# Designing a minibinder against a Streptomyces PsbP domain protein

The target is a PsbP C-terminal domain-containing protein from Streptomyces.

Target sequence: MTDSVAGMSYAIPEGWKANDGKDLIQAFTSSIATKGPDGRGGAVVLAGRGGPVAESALRQRAETSARSNAEFFYPDARTTLEESRATKVSGRSAYTVVLSVRDESGRTGRIRLTLVTRSSDQSAFLLGITMSPESTDSGEVDSVLADAALR

Starting binder: MSVVDKAMEMFMRGGAKLFARIAATSKDDEELERRVKQLIEDRLENLERVYERLMKAIKAHRGKIKSEEDFQKAYEDILKVLREHWRERDAQ

Here is the predicted structure of the unmutated complex.
């Protein structure tokens, strides 16, 4: 996937389907998705533009954005911070946050956010959501976000 | 319904619930506007085209949510705005 609006590229794993933003809300500029077994659950990776973020504020912005996105996808869910670390994307400062979520019915999900600085006034993000307990989907989300690049 | 459609519907329903809570718990319009703006900025840089319609719908319920029925009405009104905007797409 090449997302010229977000300024990112990311892999489309075998069996995943790409969307160029036409069926997305405006905050998300592209996506890839796969179904879970029997059409249940599945996973999605969403890309978009972020706002200005200083390198010194990356951790807090990424953690806040991950938690806020978790609230939108899983309102009333309990969240647990599983990972929070600095990284690089195409040599630019970036930050990765992983949350586990448990909804009211006891179903679980996983949210991974990578926030990347593009310049002093621009950032981009990838948001991976695994909606099933299958570890294979989470692993593919992790790989897509880890191997993403700026363009 | 595709996985992407399910994800977008989850997002819209969750957003509507969060905005209805802001309407239920904000003491005045200034607090409401600040909290809505912060919530949008925390996740999304750009809801510019829907922002005015969304803010109007949330403000209409501030100070009027006293029951679960009132909350459900606020939720449904806000969700309608989100669905209309996000399905409609800007004319090209």
């Amino acid at each position: 996937m090449t997302d010229s609006v977000a300024g990112m590229s990311y892999a489309i794993p075998e069996g995943w389907k790409a969307n160029d933003g036409k069926d997305l809300i405006q905050a998300f500029t592209s996506s890839i998705a796969t179904k879970g077994p029997d059409g249940r659950g599945g996973a999605v990776v969403l890309a978009g533009r972020g706002g200005p973020v200083a390198e010194s504020a990356l951790r807090q912005r990424a953690e806040t954005s991950a938690r806020s996105n978790a609230e939108f996808f899983y309102p009333d869910a309990r969240t647990t911070l599983e990972e929070s670390r600095a990284t690089k994307v195409s040599g630019r400062s970036a930050y990765t946050v992983v949350l586990s979520v448990r909804d009211e019915s006891g179903r679980t999900g996983r949210i991974r956010l990578t926030l990347v600085t593009r310049s002093s006034d621009q950032s981009a993000f990838l948001l991976g959501i695994t909606m099933s307990p299958e570890s294979t989907d989470s692993g593919e989300v992790d790989s897509v976000l880890a191997d993403a690049a700026l363009r | 319904m595709s996985v992407v459609d399910k994800a977008m519907e989850m997002f819209m329903r969750g957003g509507a619930k969060l905005f209805a809570r802001i309407a239920a718990t904000s003491k005045d319009d200034e607090e409401l506007e600040r909290r809505v703006k912060q919530l949008i900025e925390d996740r999304l840089e750009n809801l510019e085209r829907v922002y005015e319609r969304l803010m109007k719908a949330i403000k209409a319920h501030r100070g009027k949510i006293k029951s679960e029925e009132d909350f459900q009405k606020a939720y449904e009104d806000i969700l309608k705005v989100l669905r209309e905007h996000w399905r409609e797409r800007d004319a090209q």

All structures and binding effects here are computed, not measured, and may be mistaken.

## 1. M8Y, R43F and L44M

Is the binder carrying M8Y, R43F and L44M predicted to bind the target worse than the start?

Yes, far worse. In the starting binder, M8 on helix 1 nestles among target L24, I25, F28 and L46, while R43 on helix 2 lies against target S68, N69 and F72. The binder's loop residue L44 has no steady partner. The mutant cannot be placed reliably on the target. Either new ring might crowd the interface, but no single change can be blamed.

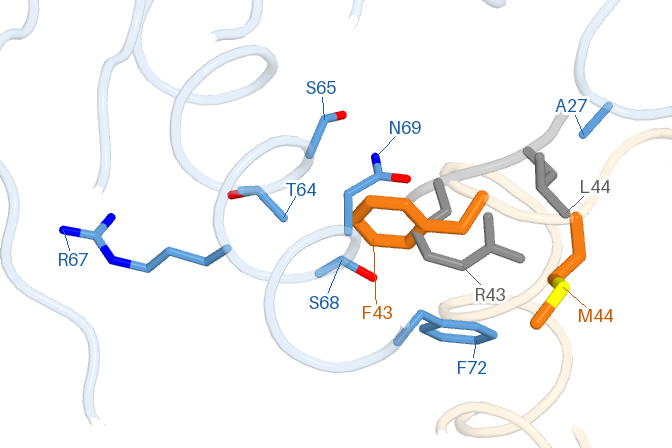
R43F and L44M, laid onto the starting pose, with old side chains gray, new ones orange and target residues, including S68, N69 and F72, blue. Each close-up shows one of several predicted models, with close polar atoms joined by dashes; the description keeps to bonds found in a majority of the models.

## 2. G15V

Would G15V help or hurt the predicted interaction?

It hurts badly. Binder G15, on helix 1, only grazes target F72. Valine presses against that ring, but binder F19 and L39 both lose hold of it, and new contacts with target Q26 and D23 do not compensate. Glycine, having no side chain, probably leaves room for F72 to settle among the surrounding binder residues.

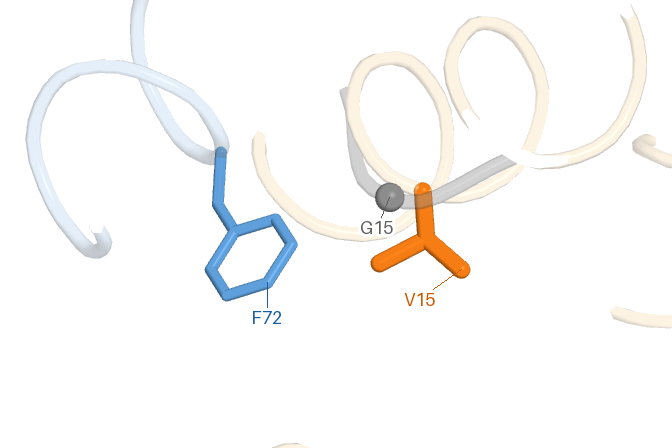
G15V beside target F72.

## 3. K6T

You are deciding whether to order the K6T mutant. Is it expected to bind better or worse than the running best?

Worse; predicted binding drops. Binder K6, on helix 1, has no consistent target contact, and threonine merely brushes target M131. The contacts do not explain the loss, though threonine's weaker tendency to form helices may contribute.

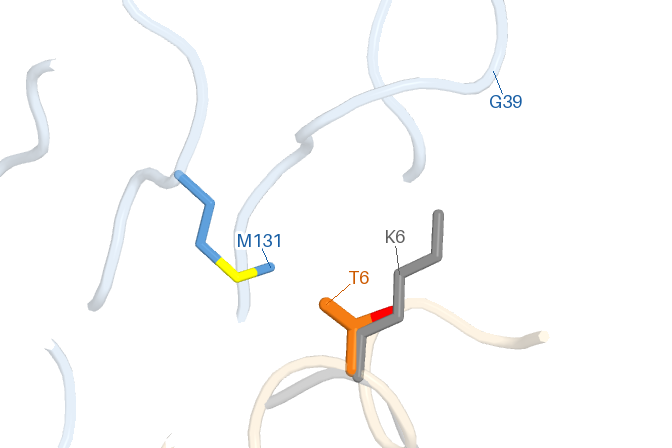
K6T with target G39 and M131.

## 4. G15L, L39I and R49L

Is the mutant with G15L, L39I and R49L expected to bind worse?

Yes, much worse. Leucine at binder position 15 meets target F72, while I39 on helix 2 keeps only a trace of L39's contact with that ring, and binder F19 loses it. Binder position 49, on helix 3, skims target Q26 before and after. The resemblance to G15V suggests crowding around F72, although the three effects cannot be separated.

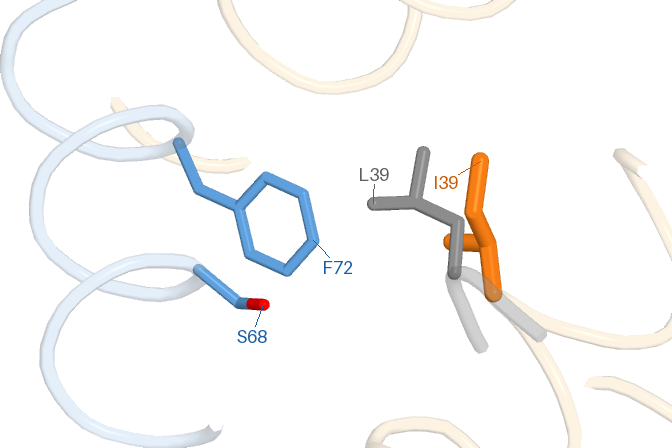
L39I with target S68 and F72.

## 5. M10F

Would M10F help or hurt modelled binding?

It hurts greatly. Binder M10, on helix 1, fits against target F73, Y74 and M131. With phenylalanine, no dependable bound arrangement emerges. Both side chains are hydrophobic, so shape is the likely problem: a rigid ring cannot bend into a recess as methionine can.

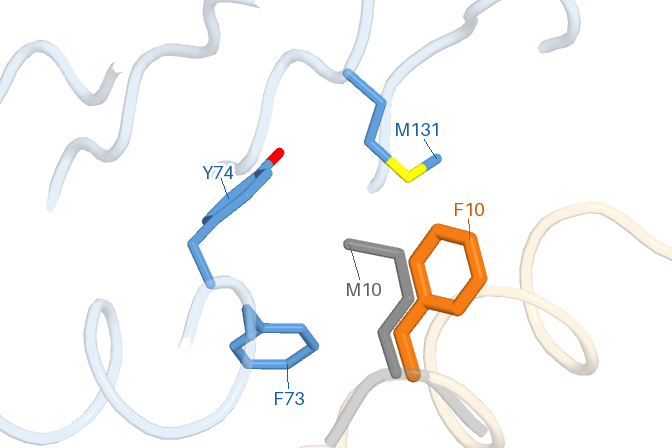
M10F with target F73, Y74 and M131.

## 6. M10V

Suppose you are considering an order of M10V. Is it predicted to bind better or worse than the running best?

Far worse. This mutant also lacks a reliable position on the target, so its contacts are uncertain. Short, branched valine probably cannot reach across target F73, Y74 and M131 as methionine does. The start remains the running best.

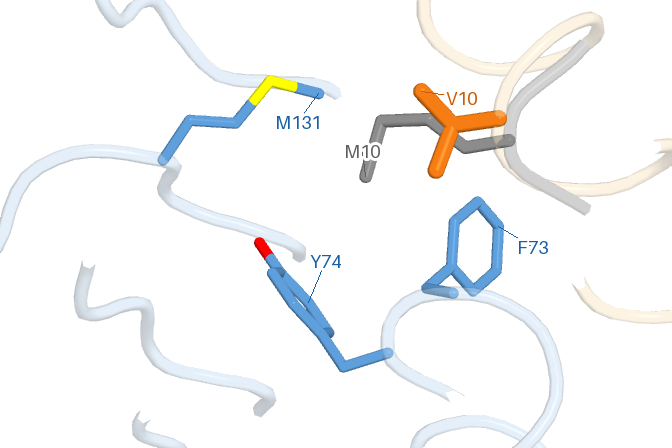
M10V with target F73, Y74 and M131.

## 7. E45M, R49E and D90K

Is the mutant with E45M, R49E and D90K predicted to bind worse?

No, better. The binder's loop residue 45 trades a hydrogen bond to the backbone of target G51 for nonpolar contact with target A27 and F72. On helix 3, binder E49 rests against target Q26 and shares a backbone hydrogen bond with it, where arginine hardly reached. On helix 4, binder K90 bonds backbone to backbone with target K22, whereas aspartate had no steady partner.

Elsewhere, binder V3 gains target G36 and G42, and binder K6 gains target M131. Any of the changes could be responsible, and all three carry forward in the new running best.

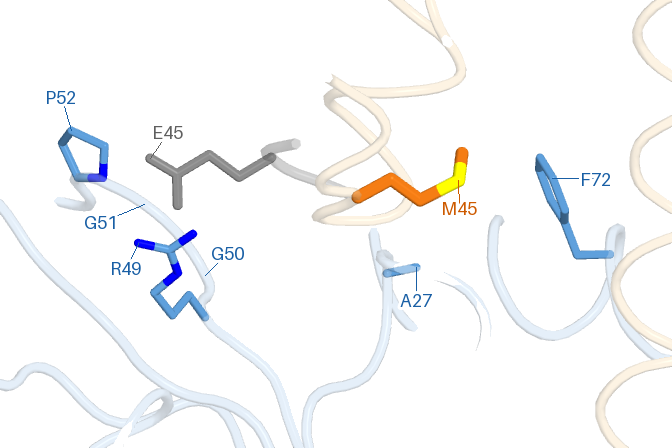
E45M with target A27, G51 and F72.

## 8. F11V

Would F11V help or hurt the computed interaction?

It hurts. Binder F11, on helix 1, bridges the target's loop residues I25 and F28 and its helical residues F72 and F73. Valine keeps only the helical side, suggesting that the large ring is needed to span this hydrophobic patch. A new backbone hydrogen bond between binder R43 and target N69 does not offset the loss.

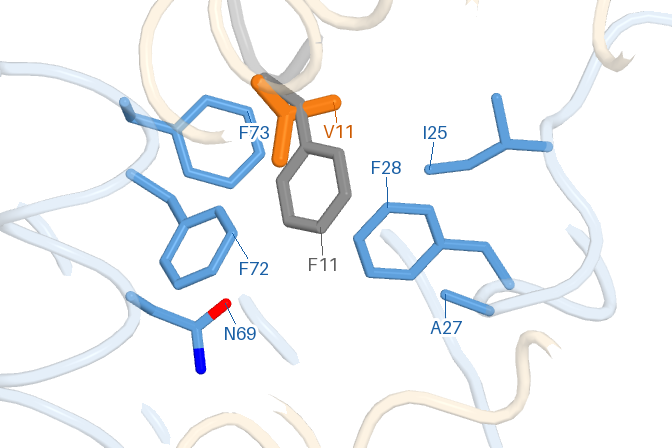
F11V among target I25, F28, F72 and F73.

## 9. N46Q

If you order N46Q, should you expect better or worse binding than from the running best?

Neither; the prediction is about the same. The binder's loop residue 46 stops leaning on target Q26, but keeps its backbone-to-backbone hydrogen bond with target A27, which needs no particular side chain. Binder E48 also gains a hydrogen bond to Q26, perhaps balancing the exchange. N46 stays.

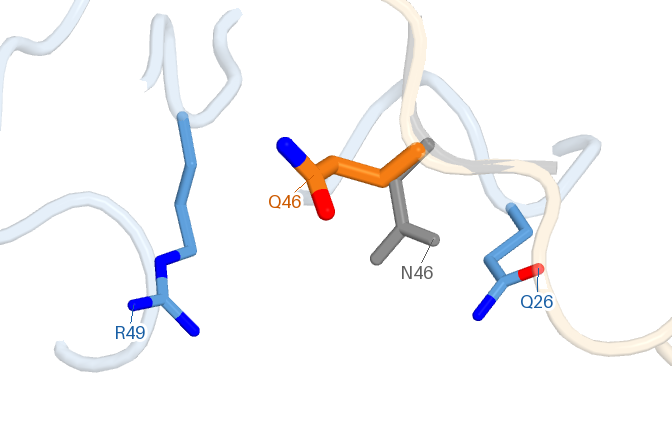
N46Q with target residues Q26 and R49.

## 10. G15I

Is the G15I mutant expected to bind worse?

Yes, by a wide margin. Isoleucine contacts target F72, which glycine scarcely meets, but earlier in helix 1, binder V3 loses target G36 and G42 and binder K6 loses target M131. The added bulk may wedge the helix out of place. As with valine, a local gain comes with losses elsewhere.

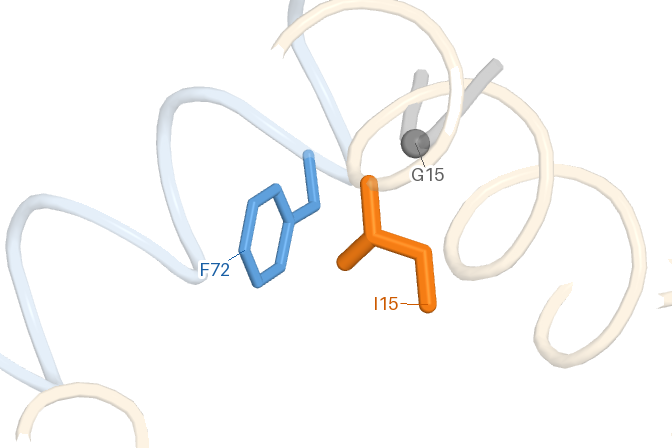
G15I beside target F72.

## 11. M10F

With E45M, R49E and D90K in place, would M10F help or hurt predicted binding?

It again hurts severely. Phenylalanine retains target M131 but gives up methionine's contacts with target F73 and Y74. Binder V3, K6 and R89 also lose contacts, suggesting that a poorly fitting ring disturbs the interface well beyond its own site.

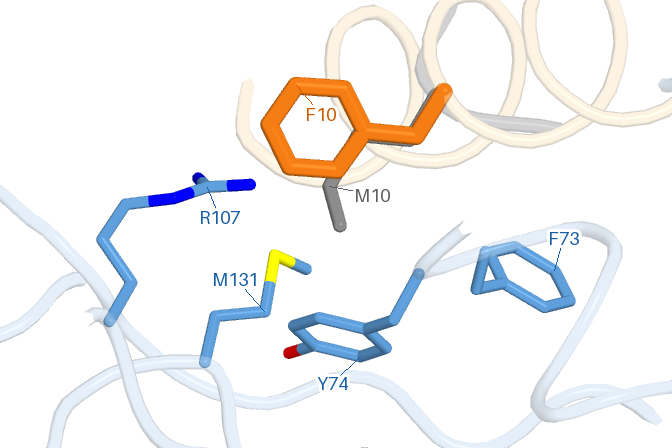
M10F with target F73, Y74, R107 and M131.

## 12. M10I

You are weighing an order of M10I. Is its modelled binding better or worse than that of the running best?

Much worse. Isoleucine holds target F73 but misses Y74 and M131, and binder V3, K6 and R89 again shed contacts. Together with phenylalanine and valine, this points to a site that needs methionine's long, flexible, unbranched chain.

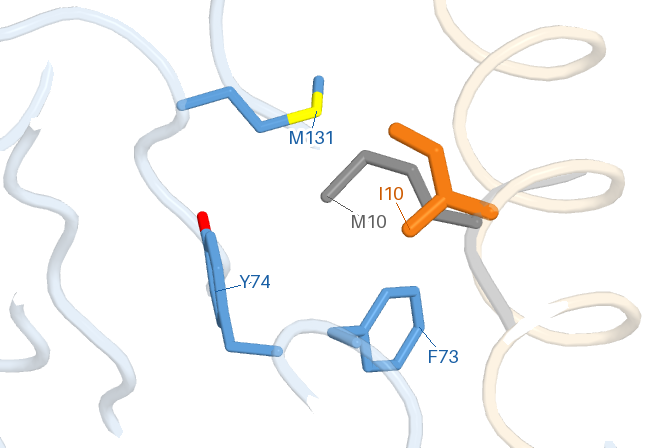
M10I with target F73, Y74 and M131.

## 13. R43A

Is the R43A mutant predicted to bind worse?

No, better. Binder R43 lies along target S68, N69 and F72. Alanine still touches F72 and forms backbone hydrogen bonds with S68 and N69. A small, helix-friendly residue probably lets the end of binder helix 2 sit closer to the target helix. Although binder V3 loses target G36, R43A joins the running best.

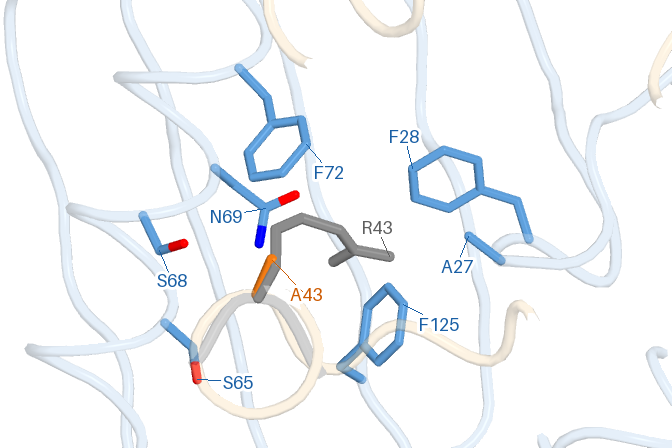
R43A with target S65, S68, N69 and F72.

## 14. V3L

Would V3L help or hurt the predicted interaction?

Neither, really. Binder V3, near the start of helix 1, touches target A33. Leucine keeps that contact and extends to target G42, A43 and M131. The contacts do not explain why this broader coverage brings no benefit, and V3 is retained.

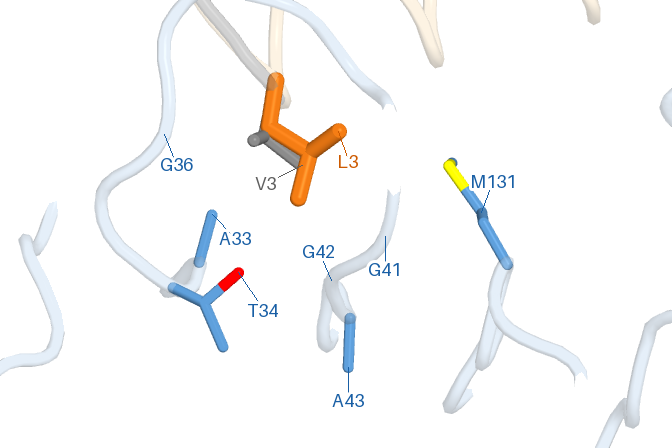
V3L with target A33, G42, A43 and M131.

## 15. W86L

Before ordering W86L, should you expect it to bind better or worse than the running best?

Neither; computed binding is about equal. Binder W86, on helix 4, covers target L24 and I25 and hydrogen-bonds to the backbone of target D23. Leucine touches D23 and L24 without that bond, and binder F11 loses target I25. A smaller hydrophobic side chain seems sufficient here, but the running best keeps W86.

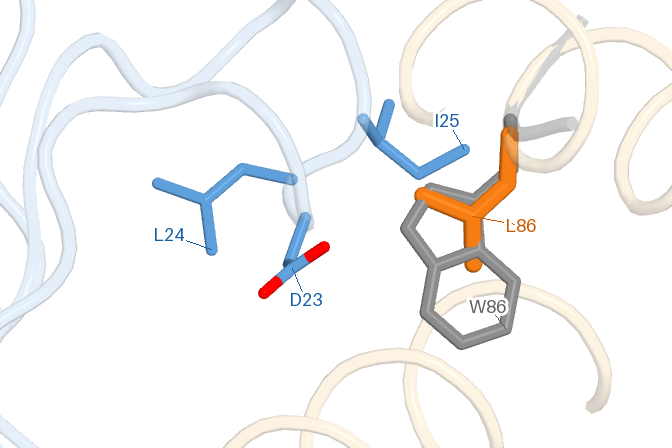
W86L with target D23, L24 and I25.

## 16. D42T, A43G and E49H

Is the mutant with D42T, A43G and E49H expected to bind worse?

Yes, worse. On helix 2, binder T42 preserves aspartate's contacts with target T64 and S65 and adds a hydrogen bond to target S68. Binder G43 keeps the backbone bond to S68 but loses target N69 and F72. Binder H49 only skims target Q26, which glutamate held.

In the binder loop between them, L44 parts from target G50, and N46 loses its hydrogen bonds to target Q26 and A27. Glycine's flexibility or the weaker hold on Q26 might loosen this stretch, but neither is tested alone.

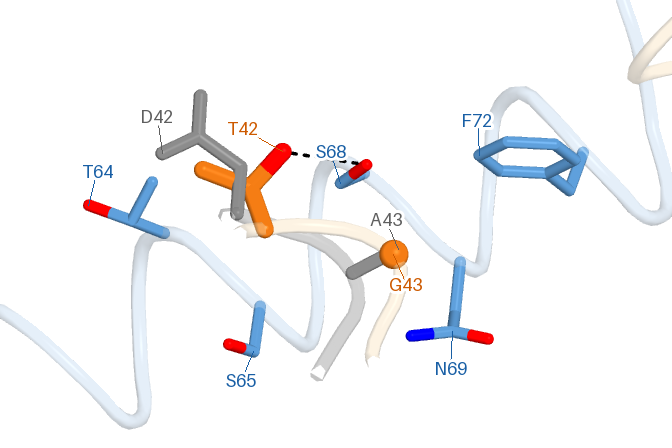
D42T and A43G with target T64, S65, S68, N69 and F72.

## 17. K6F

Would K6F help or hurt modelled binding?

It makes little difference, and K6 stays. Lysine and phenylalanine both rest against target M131, and the mutant adds a contact between binder V3 and target K35. The positive charge appears dispensable. Threonine's poorer showing in the starting binder may instead reflect its short, branched shape.

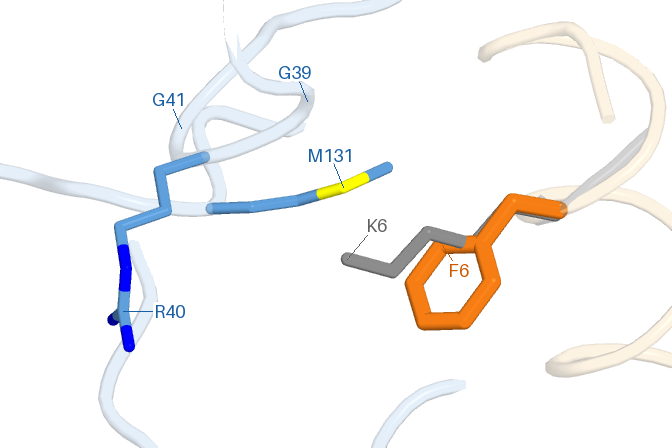
K6F with target G39, R40, G41 and M131.

## The best design and what the target favors

The best design carries R43A, E45M, R49E and D90K. It is predicted to bind far better than the start, with a confidently modelled interface.

Final binder: MSVVDKAMEMFMRGGAKLFARIAATSKDDEELERRVKQLIEDALMNLEEVYERLMKAIKAHRGKIKSEEDFQKAYEDILKVLREHWRERKAQ

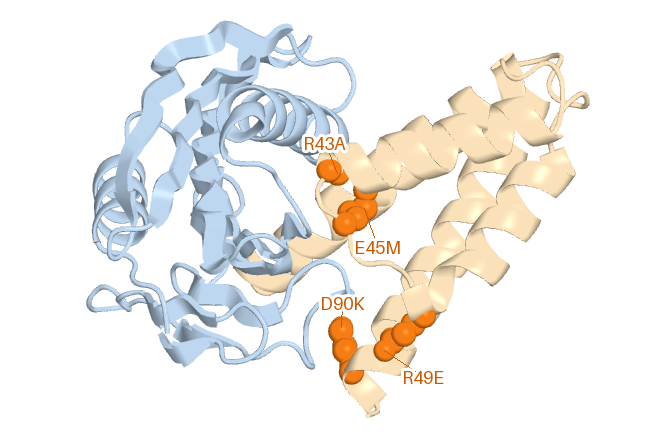
The final complex, with the target pale blue, the binder pale orange and side chains that differ from the start as orange spheres.

The predictions favor a closely fitted hydrophobic core on binder helix 1. Flexible M10 reaches target F73, Y74 and M131, large F11 spans target I25, F28, F72 and F73, and G15 appears to leave room for F72. Binder M8 adds nonpolar contact, and binder K17 and R21 form salt bridges with target D76, though none of these three is tested alone.

Beside that core, the predictions favor a small alanine at binder position 43, with backbone bonds to target S68 and N69. They also favor binder M45, E49 and K90 as a group, supplying nonpolar contact with target A27 and F72 and hydrogen bonds with target Q26 and K22. Binder positions 3, 6, 46 and 86 each tolerate an alternative without gaining from it.

In the binder, the predictions argue against bulk at position 15, rings or branched side chains at 10, a small replacement at 11 and threonine at 6. An added contact is no guarantee of improvement, especially when neighboring residues lose theirs.